# Design review of a minibinder against EutN

The starting design is a 64-residue helical minibinder against the bacterial ethanolamine utilization protein EutN.

Target sequence: MQIGRVIGTVVATRKDERLTGCKLMVTQPLNLDFKPSGNPLITVDTVGAGIGEIVIYSRGAAARLAADRLQAPIDAAIVGIVDNVDVYREYMND

Starting design: SPHLSPLELFFIRLAELERNPNPLTIREFRTAVERLAETFKNEKSKKTIRRVADQVIREALAAQ

Folding the sequences together gives this model.
Amino acid sequence: MQIGRVIGTVVATRKDERLTGCKLMVTQPLNLDFKPSGNPLITVDTVGAGIGEIVIYSRGAAARLAADRLQAPIDAAIVGIVDNVDVYREYMND
Amino acid sequence: SPHLSPLELFFIRLAELERNPNPLTIREFRTAVERLAETFKNEKSKKTIRRVADQVIREALAAQ
């Protein structure tokens, strides 16, 4: 599992019935210091993430489980929204 | 600061679990998952991270 920032959505990628009802997001991986690390990837949104939010995402079987799509071609899924980033940053500043 | 956020603790416990999955590292990882889930405002995020945590534990055990 890793953290990332949602930077966009994908609207035109539904080619497979197994993906019906899936919302696809563009996610920028982050380090734990919230700096960008590596290239953006496509993630299935299972939790109602919005653009600009910091998220936790998984890959592989955990991603397919999170999306409730065990037989779909899902490589990565958002599994949580990190809500209290500002509290963490204030804590580190003092 | 020596204080770890729920997010930092979660990734530390995840790394320890993946390196050496055993009853202790599994229990500590589940505790870190619950602390992280408690910081989420979104109930679906809480449920999802708990489900995914179970799969992460299974994968760590299978990799031994």

The binder's first helix lays Leu7, Phe10 and Phe11 on a largely nonpolar target surface that includes Met1, Ile3, Leu32, Phe34 and Ile56. Its second helix adds Leu36, and the following loop runs past target Gly80, Ile81 and Asp83. Its third helix crosses target Val47 and Val79 to reach Ala62, Leu65 and Ala66.

All structures here are models, and every effect on binding is predicted by scoring them, with nothing measured. Each mutant is compared with the template, the best design up to that point.

1. Q55K/E59S changes the third helix, where Gln55 rests on target Ala61, Ala62 and Leu65, and Glu59 grazes the two alanines. The mutant scores far below the template and cannot be placed reliably. A charge on this nonpolar patch may be costly, although the two substitutions are not separated.

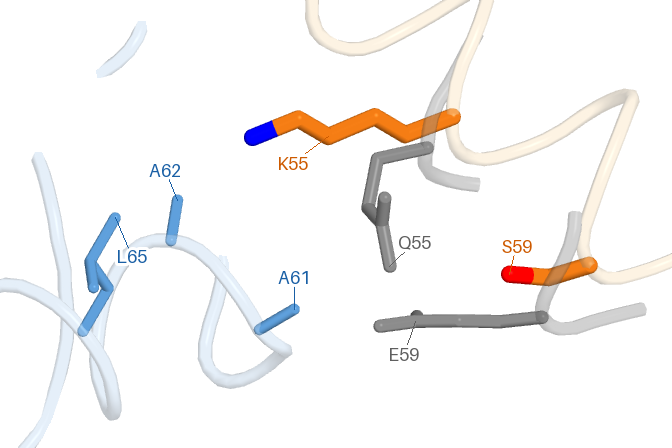
Q55K/E59S beside target Ala61, Ala62 and Leu65, with old side chains gray, new ones orange and target residues blue. Only one of the repeated predictions is pictured each time, with dashes for its possible hydrogen bonds; only those that persist from model to model count as bonds in the text.

2. E8Q/F11L alters Glu8, which brushes target Tyr88, and Phe11, which lies against target Met1, Gln2, Ile3 and Leu32. The calculation disfavors the pair and finds no dependable binding mode. Phe11 has much more contact to lose, making it the likelier cause.

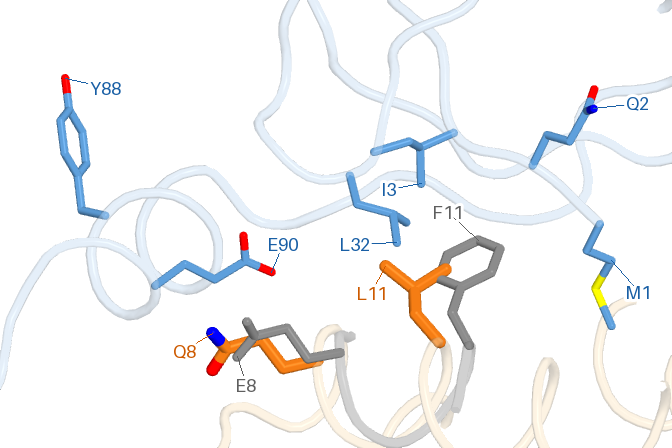
E8Q/F11L near target Met1, Gln2, Ile3, Leu32 and Tyr88.

3. F11A/I49Y removes the same ring and enlarges Ile49, which lightly touches target Met1 and Val79. The result is a predicted loss. The binder shifts, with Ala11 reaching only target Leu32 and Tyr49 settling on Met1, Ile56 and Val79. Binder Lys41 also loses its hydrogen bond to target Asp83. The new packing apparently cannot make up for what is given up.

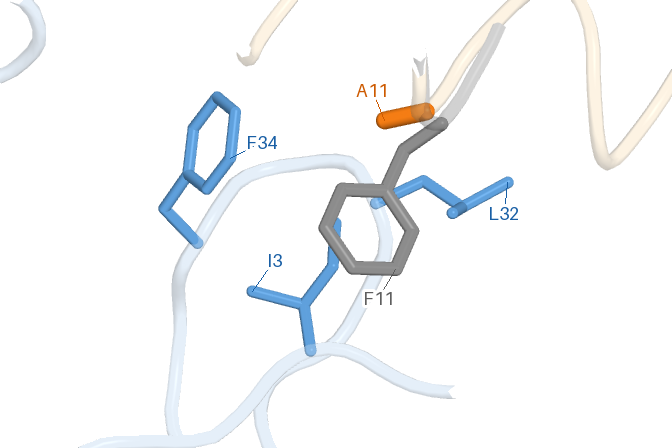
F11A near target Ile3, Leu32 and Phe34, with the old binder laid onto the new pose.

4. S1I/E8M makes two peripheral residues hydrophobic: Ser1, which skims target Tyr91, and Glu8, beside target Tyr88. This mutant is predicted to bind worse. Ile1 finds no lasting partner and Met8 only grazes target Met92, so the added nonpolar surface probably stays exposed.

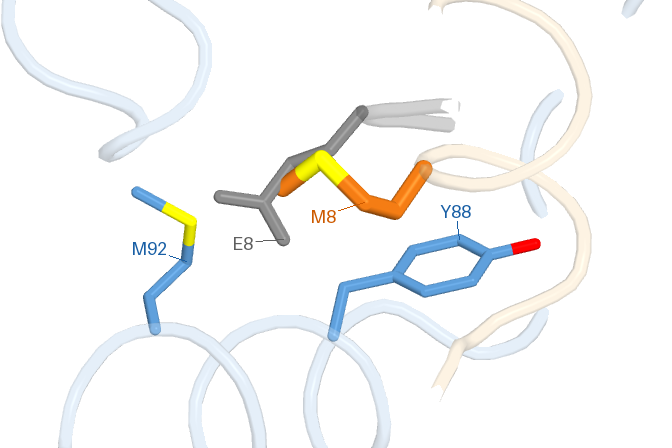
E8M with target Tyr88 and Met92.

5. F11L now tests on its own the ring that covers target Met1, Gln2, Ile3 and Leu32. The predicted loss is large, and no reliable pose emerges. Hydrophobicity alone seems insufficient here, perhaps because leucine lacks the reach and flat face of phenylalanine.

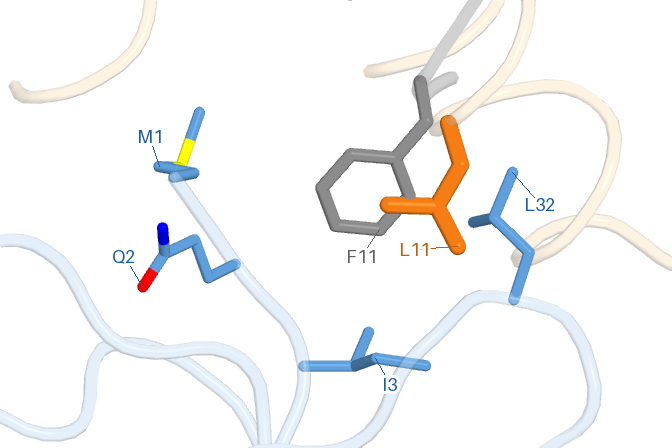
F11L against target Met1, Gln2, Ile3 and Leu32.

6. N42Y replaces a loop asparagine that hydrogen-bonds to the backbone of target Val47. It scores below the template, with the binder's placement uncertain. A long aromatic side chain is unlikely to reproduce the short amide's bond.

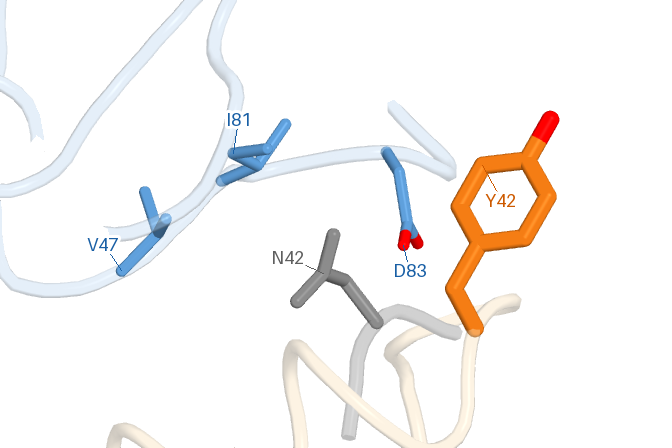
N42Y near target Val47, Ile81 and Asp83.

7. S5T/A53S changes Ser5, which sits against target Tyr88, and Ala53, which has no consistent target contact. The calculation strongly favors this mutant, and it becomes the template. Thr5 lightly touches target Val87 and Tyr88, Ser53 grazes target Met1, and binder Asn42 gains packing on target Ile81. These small changes do not explain so large a gain, and neither substitution can be credited alone.

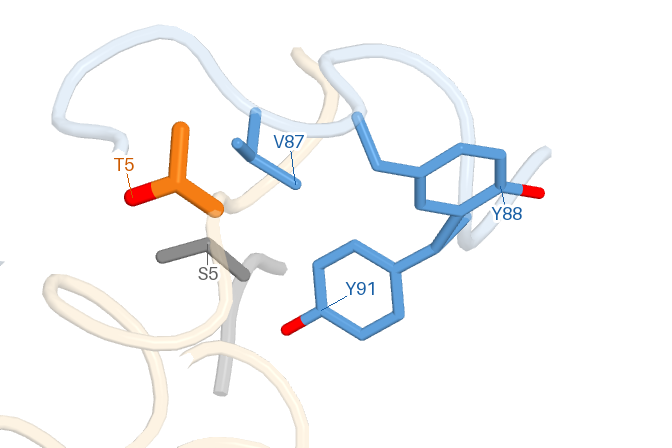
S5T beside target Val87, Tyr88 and Tyr91.

8. F40L shrinks a loop residue that leans on target Gly80 and Ile81. The substitution is predicted to stabilize the complex and is carried forward. Leu40 makes only glancing contacts, but binder Lys41 trades target Asp83 for a salt bridge with target Glu53 and a backbone-to-backbone hydrogen bond with Ile81. Removing the ring may let the loop settle more comfortably.

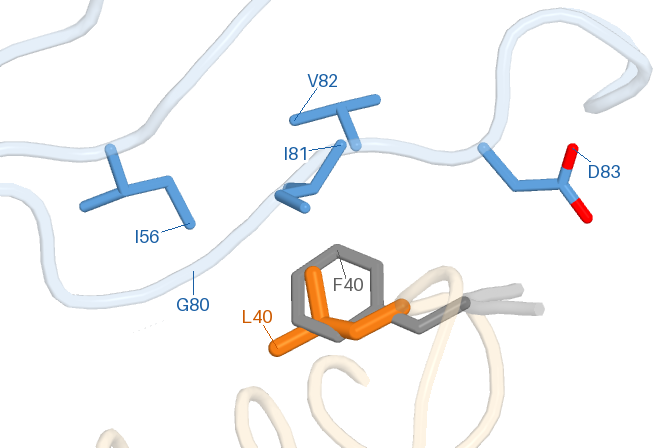
F40L among target Ile56, Gly80, Ile81, Val82 and Asp83.

9. L36F/T48Q enlarges Leu36, on target Ile56, and Thr48, on target Val47 and Val79. A predicted gain makes this the new template. Phe36 stays on Ile56, which binder Phe11 now reaches in place of Leu7. Gln48 keeps both valines and adds hydrogen bonds to target Thr46 and the Ala66 backbone, while binder Lys41 returns to target Asp83. Glutamine's reach is a plausible benefit, but Phe36 may contribute too.

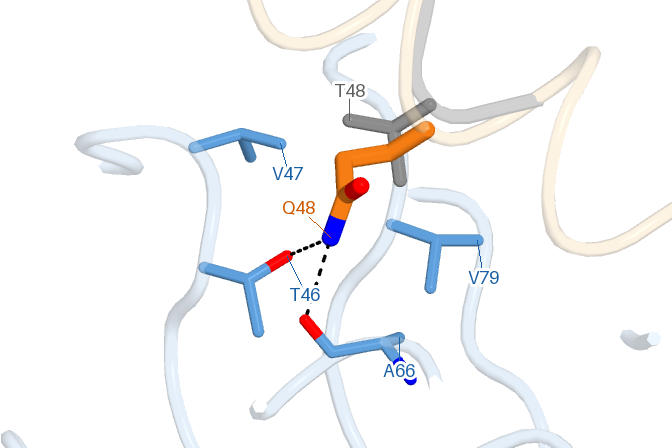
T48Q with target Thr46, Val47, Ala66 and Val79.

10. F10T/R51P replaces Phe10, on target Met1, and Arg51, which in this template lies along target Leu65, bonds to its backbone and forms a salt bridge with Asp68. The mutant is predicted to bind much worse and has no trustworthy pose. Proline cannot supply those polar bonds and may distort the helix, while threonine offers less packing than the ring.

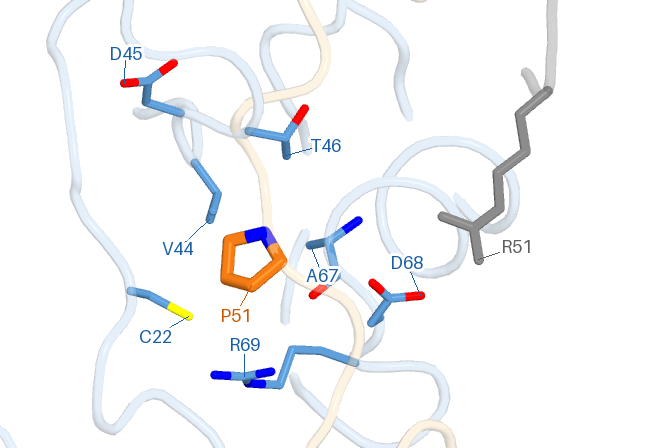
R51P near target Thr46, Ala67 and Asp68, with the mutant laid onto the template's pose.

11. Q55I puts a branched hydrocarbon where glutamine meets target Ala62 and Leu65. It scores level with the template, which is retained. Ile55 keeps both contacts, though binder Arg51 stops packing against target Leu65. The position seems to need packing more than it needs an amide.

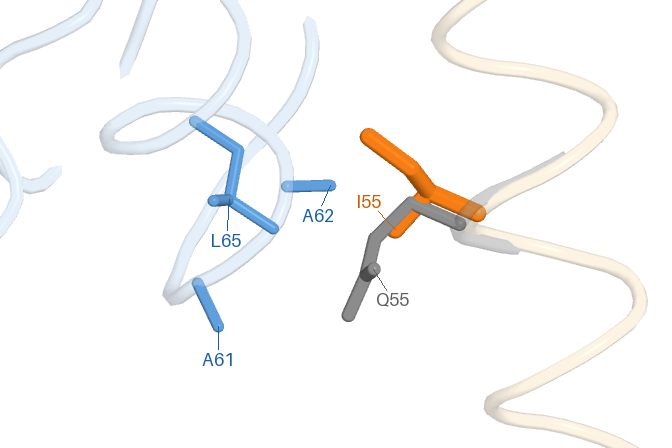
Q55I beside target Ala61, Ala62 and Leu65.

12. E8A/R51Q changes Glu8, now without a steady partner, and Arg51, which engages target Leu65 and Asp68. The calculation strongly disfavors it. Neither new residue holds a target contact, and binder Gln48 loses its bond to target Ala66. The loss of arginine's length and charge is the likeliest explanation, though it is not isolated.

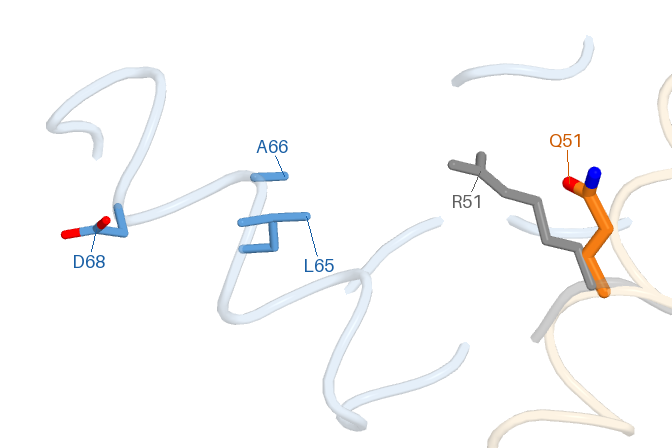
R51Q with target Leu65, Ala66 and Asp68.

13. E8L/R58Q replaces the unengaged Glu8 and Arg58, which only skims target Leu65. The pair is predicted to destabilize the complex markedly, leaving no well-defined pose. The sparse original contacts do not account for this.

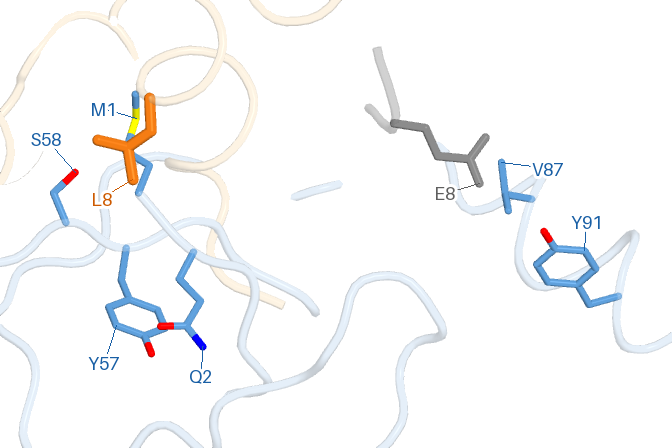
E8L laid onto the template's pose, with target Met1, Gln2, Val87 and Tyr91 among the residues drawn.

14. Q55E swaps the amide on target Ala62 and Leu65 for a carboxylate of similar size. It scores far below the template, and the model cannot dock it with confidence. Since isoleucine is tolerated and the lysine-bearing mutant is not, the patch probably resists charge of either sign.

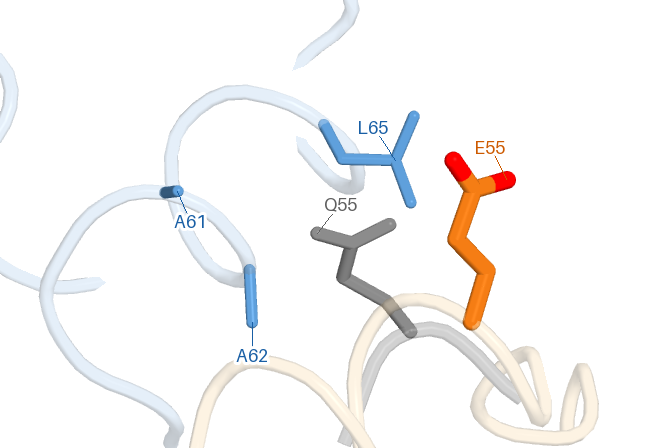
Q55E near target Ala61, Ala62 and Leu65, with the mutant laid onto the template's pose.

15. L40I moves the branch point of a residue that now brushes target Ile81, Val82 and Asp83. Predicted binding is essentially unchanged, so leucine stays. Ile40 makes the same light contacts, although binder Ile49 loses its packing on target Ile56 and Val79. Either medium-sized aliphatic residue appears to suit the loop.

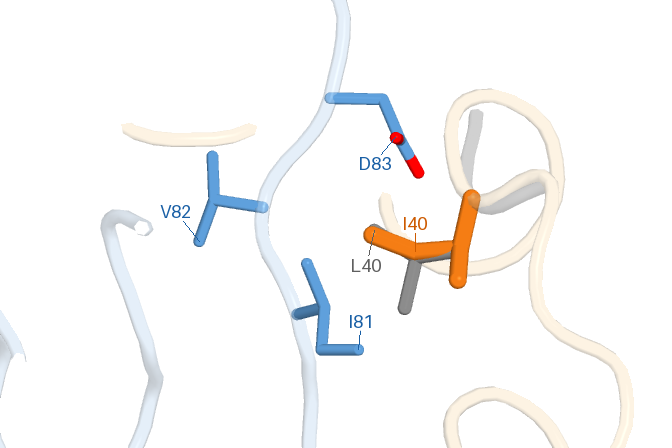
L40I beside target Ile81, Val82 and Asp83.

16. S45A/Q48N alters Ser45, which touches target Gly80 and bonds to the Ile81 backbone, and Gln48, which bridges target Thr46 and Ala66. A large predicted loss follows. Ala45 has no hydroxyl for Ile81, and the shorter Asn48 bonds to the target Val79 backbone in place of its former partners. Both substitutions disturb the central polar network, so either could be responsible.

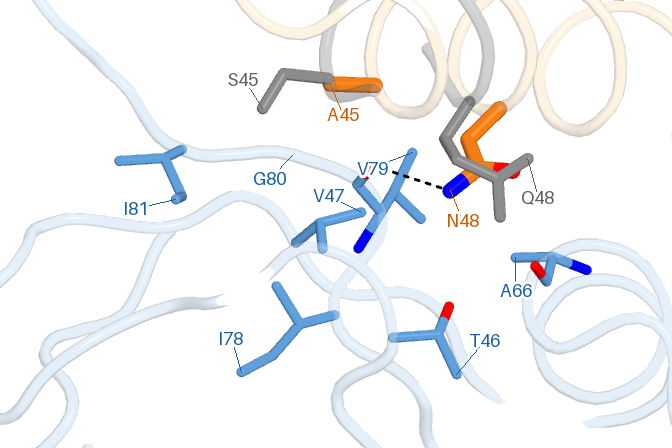
S45A/Q48N among target Thr46, Val47, Ala66, Val79, Gly80 and Ile81.

17. K41M/S53W changes Lys41, which packs against target Asp83 and bonds to it through its own backbone, and Ser53, which grazes target Met1. The mutant is predicted to bind far worse. Met41 preserves the Asp83 contacts, but Trp53 finds no stable target partner, and binder Asn42 and Ile49 both lose contacts. This suggests that tryptophan's bulk disturbs the third helix's fit, though it is not tested alone.

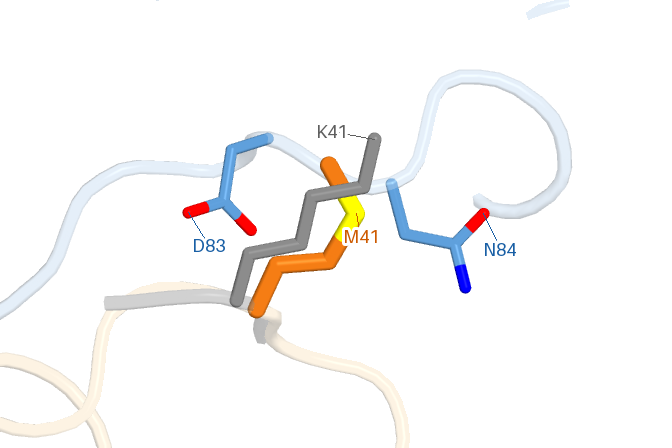
K41M with target Asp83 and Asn84.

18. K41E reverses the charge of the lysine next to target Asp83. The calculation sees little difference, and the template stands. Glu41 keeps the backbone hydrogen bond and the packing despite bringing like charges together, which suggests that the main chain matters more here than the charge.

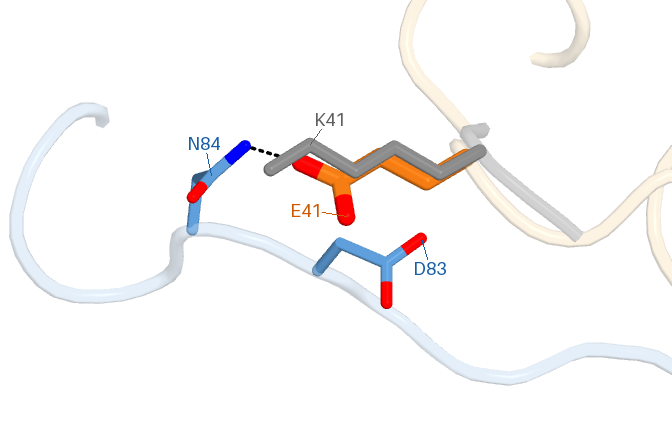
K41E with target Asp83 and Asn84.

The best design is mutant 9, carrying S5T/L36F/F40L/T48Q/A53S. It scores far above the starting design, and its interface is modelled with confidence.

Final design: SPHLTPLELFFIRLAELERNPNPLTIREFRTAVERFAETLKNEKSKKQIRRVSDQVIREALAAQ

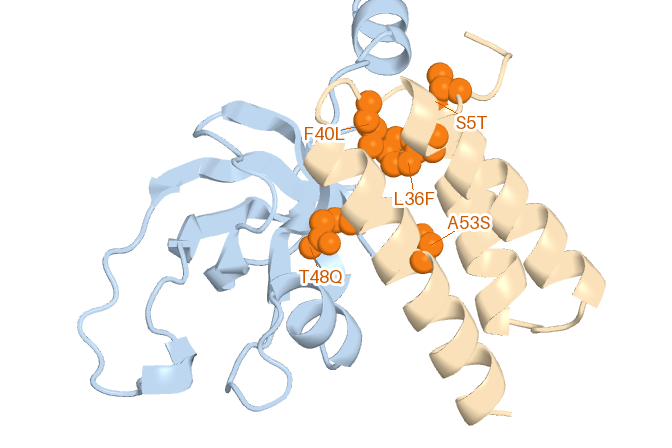
The final complex, with the target pale blue, the binder pale orange and the side chains that differ from the start as orange spheres.

For this target, the predictions favor hydrophobic cover over Met1, Ile3, Leu32, Phe34 and Ile56. Binder Phe11 is the best-supported anchor, accompanied by Leu7, Phe10 and Phe36, while Ile49 and Val52 cover target Val79.

They also favor polar side chains of the proper length, many aimed at the target's backbone: binder Asn42 to target Val47, Ser45 to Ile81, Gln48 to Thr46 and Ala66, and Arg51 to Leu65 and the Asp68 carboxylate. Of these, only Asn42 is tested alone. On the binder, position 55 suits an uncharged residue, position 40 prefers leucine or isoleucine to phenylalanine, and position 41 accepts either charge. Thr5 and Ser53 are best kept as a pair.

The calculations argue against shrinking binder Phe11, charging position 55 or disrupting the hydrogen bonds around Gln48, and more tentatively against bulk at position 53. Every mutant that replaces binder Glu8 also scores lower, but always with a second substitution, so its role remains open.